Designing an antibody Fv against an SCP2 sterol-binding domain

The surface this antibody covers is mostly helical, with exposed methionine, leucine, isoleucine and phenylalanine side chains alongside polar and charged ones. It belongs to an SCP2 sterol-binding domain-containing protein from an Acidimicrobiia bacterium.

The target sequence, possibly one domain of that protein, is: MAVQFLSQEYVAAAQEALDGHAGFQGAIADKELALQFKVTEMPDGGDLAYYVNIADGAAAVGLGELEGSDVTVTNSYDTAVGISKGDLNTQMAFMTGKLKVSGEMAKLMLNIAAITELTNAMSGIETEY

The starting Fv is: VH: EVQLVESGGGLVQPGGSLRLSCAASGFTISDYNMHWVRQAPGKGLEWVGLIRPDDDLTIYDPKFQDRATISADNSKNTAYLQMNSLRAEDTAVYYCARLSLDPDHYWGQGTLVTVSS VL: DIQMTQSPSSLSASVGDRVTITCRASRDGYNNINWYQQKPGKAPKVLIYYASNLAEGVPSRFSGSGSGTDYTLTISSLQPEDFATYYCLQFGFVSATFGQGTKVEIK

All structures and effects on binding here come from computation, and none is measured. Antibody residues are marked VH or VL and numbered sequentially along each chain, while unmarked residues are the target's. Each variant is built from and compared with the reference, the best design so far.

1. VH Ser100, in CDR-H3, only grazes Met95. What does the substitution VH S100L do? The variant underperforms the start by a wide margin in silico and yields no reliable binding pose. Leucine suits methionine chemically, but this position may lack room for so large a side chain.

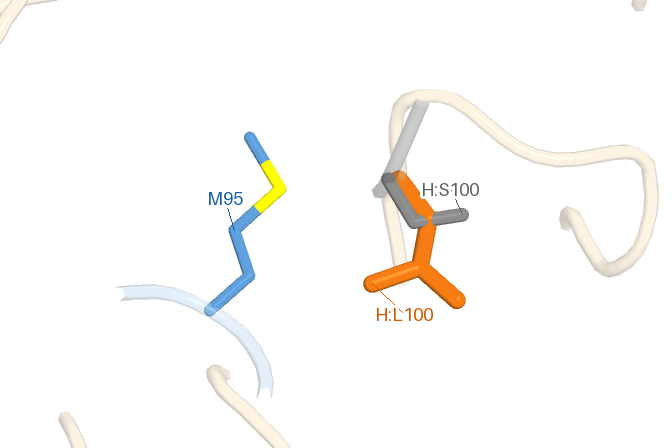
VH S100L is laid onto the earlier pose near Met95, with the old side chain gray, the new one orange and target residues blue. Only one of the repeated predictions is pictured each time, with dashes for its possible hydrogen bonds; only those that persist from model to model count as bonds in the text.

2. Neither VH Asp104 nor VL Gly29 touches the target steadily. What follows from VH D104N with VL G29A? The pair is expected to enhance affinity, and the variant becomes the reference. Neither new residue makes steady contact, but VH Asn33 now meets Phe94 and VH Asp55 meets Lys100, while VL Phe91 loses Gln91. An indirect effect on loop shape is plausible, though neither substitution can be credited alone.

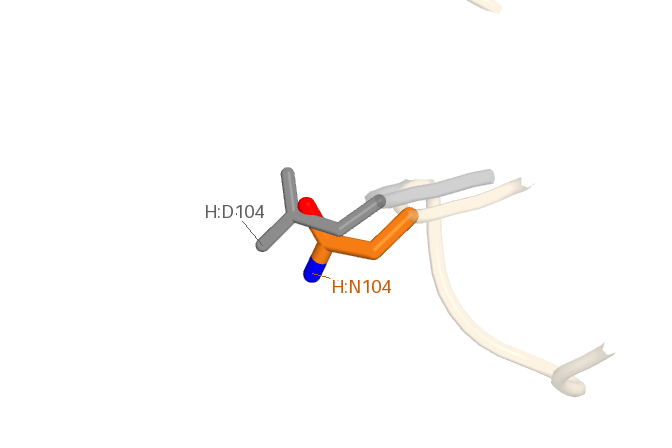
VH D104N is shown, with no target residue near enough to draw.

3. In CDR-H2, VH Leu50 rests against Phe94, and VH Leu57 against Phe94 and Met105. How does VH L50G with VH L57E fare? It falls far below the reference in silico, and its placement is uncertain. Removing one leucine and replacing the other with a charge probably strips nonpolar cover from Phe94.

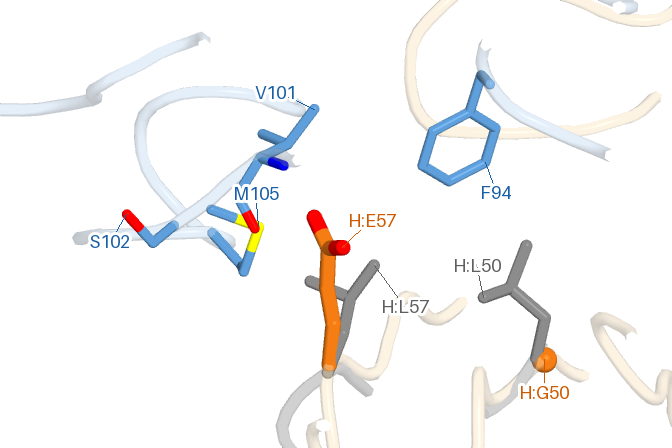
VH L50G and VH L57E are laid onto the earlier pose beside Phe94, Val101 and Met105.

4. VH Arg52 hydrogen-bonds to the backbone of Phe94 and Met95, while VL Tyr30 lies against Thr116 and Asn120. What comes of VH R52M with VL Y30H? Predicted affinity drops sharply, and no dependable pose emerges. Methionine cannot donate arginine's hydrogen bonds, and the smaller histidine may add to the loss.

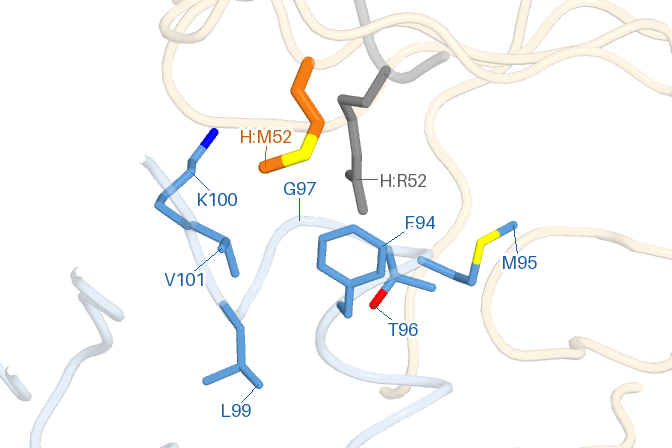
VH R52M appears with Phe94, Met95, Leu99 and Lys100.

5. VH Ser100 brushes Met92 and Met95, and VL Gly92, in CDR-L3, brushes Gln91. What happens with VH S100P and VL G92T? The variant greatly underperforms in silico, leaving no trustworthy contacts to read. Both substitutions restrict the backbone, so either might distort its loop.

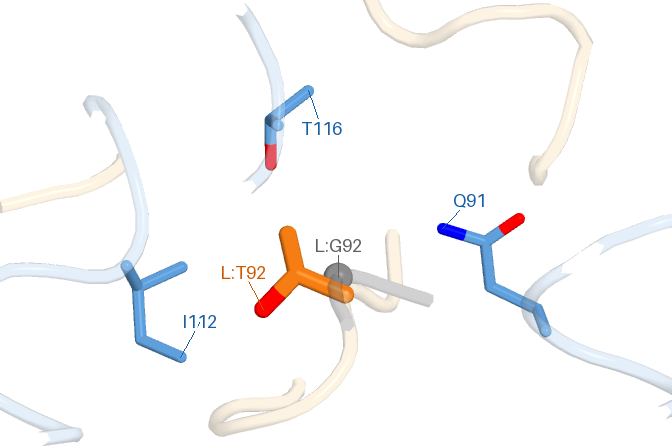
VL G92T is laid onto the earlier pose near Gln91, Ile112 and Thr116.

6. VH Leu57 touches Phe94 and Met105, and VL Phe91 touches Met95. Where does VH L57I with VL F91A leave the design? It is expected to reduce affinity severely, and the complex is poorly defined. Losing the aromatic ring beside Met95 is a likely cost, although isoleucine's different branching could also matter.

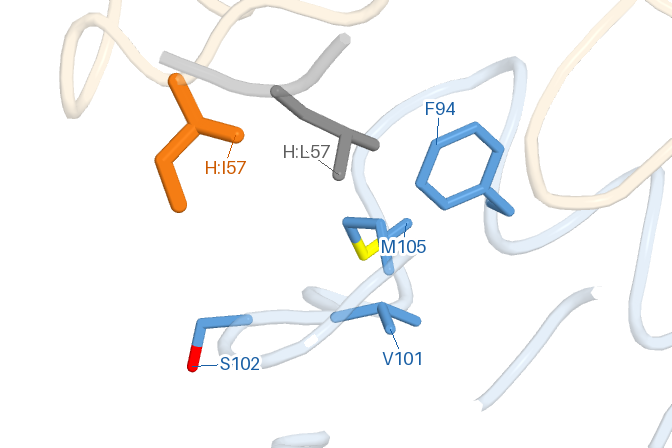
VH L57I is shown beside Phe94, Val101 and Met105.

7. VH Asn33, in CDR-H1, sits against Phe94. What is the effect of VH N33L? This variant outperforms the reference in silico and replaces it. The leucine contacts both Phe94 and Met95, suggesting that a nonpolar side chain suits this greasy patch better than an amide. Elsewhere, VH Gln65 reaches Ala106, while packing is lost between VH Asp55 and Lys100 and between VH Asp102 and Met92.

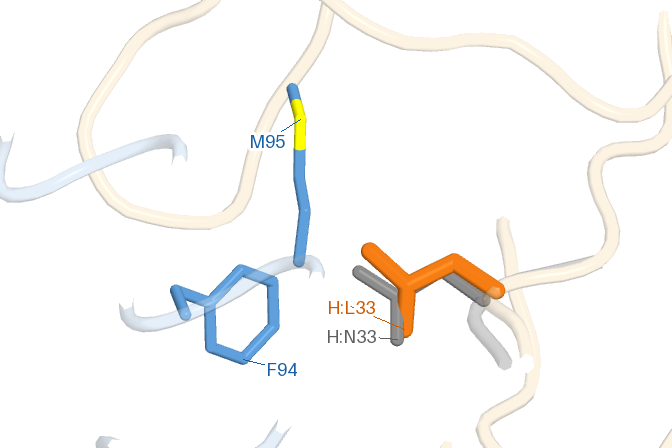
VH N33L appears with Phe94 and Met95.

8. VH Leu101, in CDR-H3, nestles against Gln91, Met92 and Met95, and VH Leu57 still covers Phe94 and Met105. What about VH L57E with VH L101Y? A large loss of affinity is predicted, without a credible pose. Glutamate may be ill suited to its nonpolar neighbors, and tyrosine may crowd the methionines.

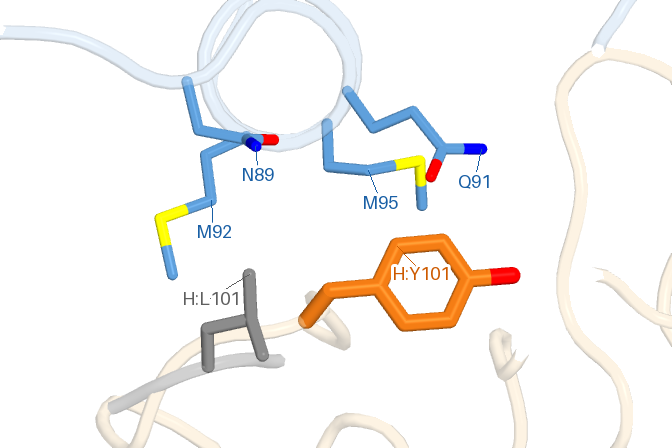
VH L101Y is shown among Asn89, Gln91, Met92 and Met95.

9. VH Arg52 leans on Phe94 and hydrogen-bonds to its backbone, close to the like-charged Lys100. How does VH R52W do when joined by VH L101V, at the leucine contacting Gln91, Met92 and Met95? The variant underperforms heavily in silico and cannot be placed with confidence. Any relief of repulsion seems outweighed by losing arginine's bonding, adding bulk or shortening the leucine.

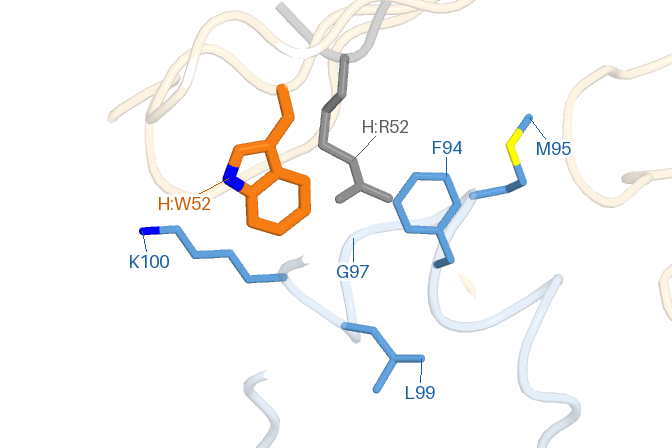
VH R52W appears beside Phe94, Met95 and Lys100.

10. VH Asp54 forms a salt bridge with Lys100, and VH Leu101 keeps its place by Gln91 and the methionines. What do VH D54P and VH L101R bring? They are expected to reduce affinity greatly, and the binding mode is unresolved. Proline cannot form that bridge, and arginine brings charge to a largely nonpolar spot, so either could be responsible.

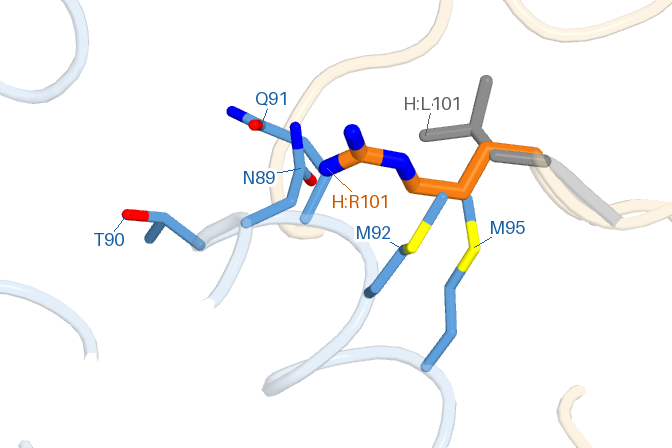
VH L101R is laid onto the earlier pose near Gln91, Met92 and Met95.

11. VH Leu33 covers Phe94 and Met95, and VL Tyr30 meets Thr116 and Asn120. What is the result of VH L33R with VL Y30R? In silico the variant trails far behind, with no settled pose. A charge at VH position 33 probably conflicts with the hydrophobic patch, though the lost tyrosine ring may count too.

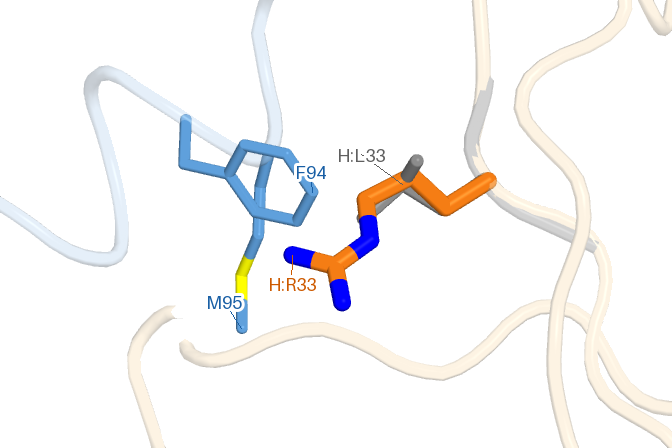
VH L33R is laid onto the earlier pose beside Phe94 and Met95.

12. VL Phe93, in CDR-L3, fits among Thr90, Val101, Ile112 and Ile115. What does the hydroxyl of VL F93Y change? Predicted affinity is essentially unchanged, so the reference keeps phenylalanine. Tyrosine holds the same partners except that Leu99 replaces Val101, and VL Tyr30 picks up Glu117. The site apparently accepts either ring.

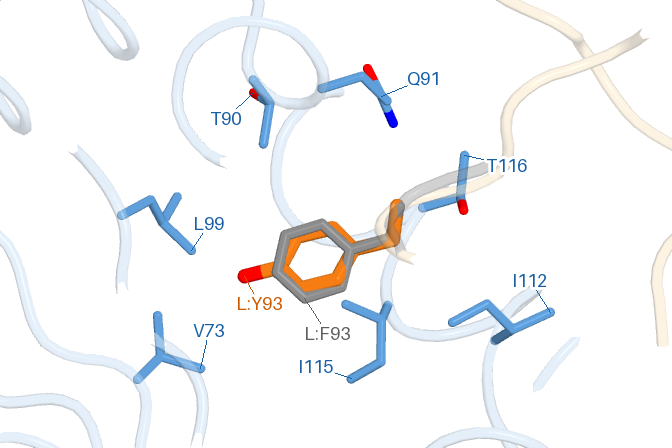
VL F93Y is shown among Thr90, Leu99, Ile112 and Ile115.

13. VH Arg52 bonds to the Phe94 backbone, while VL Arg27 touches Ala27 and Ala113 and forms a salt bridge with Glu117. How do VH R52Q and VL R27K compare? The variant strongly underperforms in silico, and the pose shifts. The glutamine meets Lys100 and bonds to the Val101 backbone, while the new lysine has no steady partner. VH Ser30, VH His35 and VH Leu50 gain contacts, but VH Asp55 loses a salt bridge to Lys100 and VH Ile59 leaves Met105 and Met109. One or both arginines may help hold the original orientation.

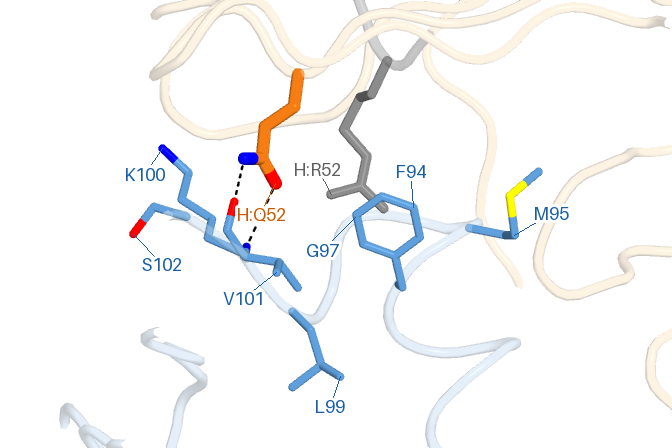
VH R52Q appears with Phe94, Lys100 and Val101.

14. With VH Arg52 at the Phe94 backbone and VL Phe93 among Thr90, Val101, Ile112 and Ile115, what do VH R52K and VL F93K do? Expected affinity falls steeply, and no convincing pose is found. Burying lysine among nonpolar residues is probably costly, and at VH position 52 it keeps arginine's charge without its bonding geometry.

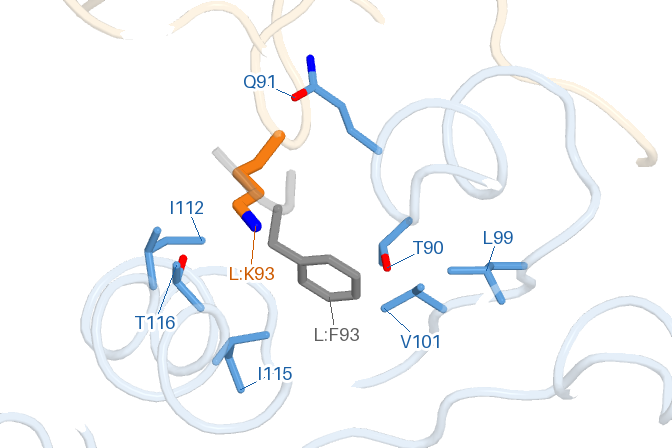
VL F93K is shown near Leu99, Val101, Ile112 and Ile115.

15. VH Ser100 lightly touches Met95, as VL Gly92 does Gln91. What follows from VH S100T with VL G92P? The variant outperforms the reference in silico and takes its place. Threonine still only grazes Met95, whereas proline rests on Ile112. VL Ile2 also gains Ala113, and the VL Phe93 backbone hydrogen-bonds to Gln91. Proline may steady a useful CDR-L3 shape, but its share cannot be separated from threonine's.

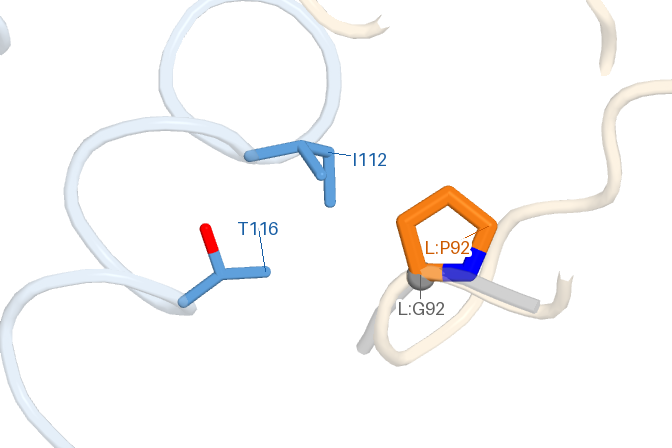
VL G92P appears beside Ile112 and Thr116.

The best design overall carries VH N33L, S100T and D104N with VL G29A and G92P, and it far outperforms the start in silico.

Its sequence is: VH: EVQLVESGGGLVQPGGSLRLSCAASGFTISDYLMHWVRQAPGKGLEWVGLIRPDDDLTIYDPKFQDRATISADNSKNTAYLQMNSLRAEDTAVYYCARLTLDPNHYWGQGTLVTVSS VL: DIQMTQSPSSLSASVGDRVTITCRASRDAYNNINWYQQKPGKAPKVLIYYASNLAEGVPSRFSGSGSGTDYTLTISSLQPEDFATYYCLQFPFVSATFGQGTKVEIK

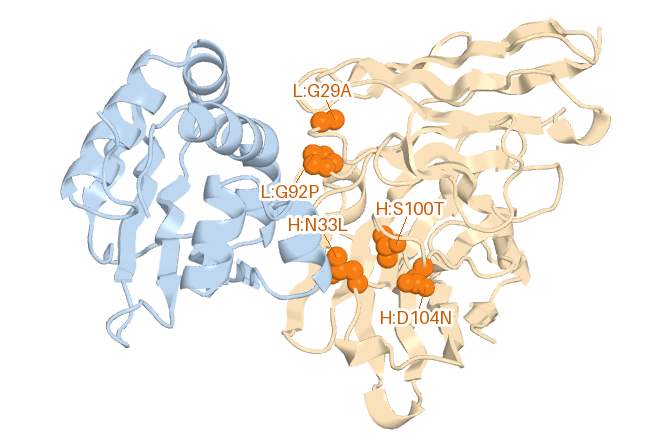
The final complex shows the target in pale blue, the binder in pale orange and side chains that differ from the start as orange spheres.

So what does this target want? The predictions favor nonpolar cover for Met92, Phe94, Met95, Met105 and Met109, supplied by VH Leu33, VH Leu57, VH Ile59, VH Leu101, VL Phe91 and VL Val94. They also favor an aromatic ring at VL position 93, beside Ile112 and Ile115. Polar contacts frame this core in the final model: VH Arg52 bonds to the backbone of Phe94 and Met95, VH Asp54 and VH Asp55 pair with Lys100, and VL Arg27 pairs with Glu117. VH Thr100 and VL Pro92 are favored as a pair, as are VH Asn104 and VL Ala29.

The predictions discourage leucine at VH position 100, new charges against the hydrophobic patch, trimming the side chains that cover it, and replacing VH Arg52. Only the first warning rests on a lone substitution, so the others are inferences from paired changes.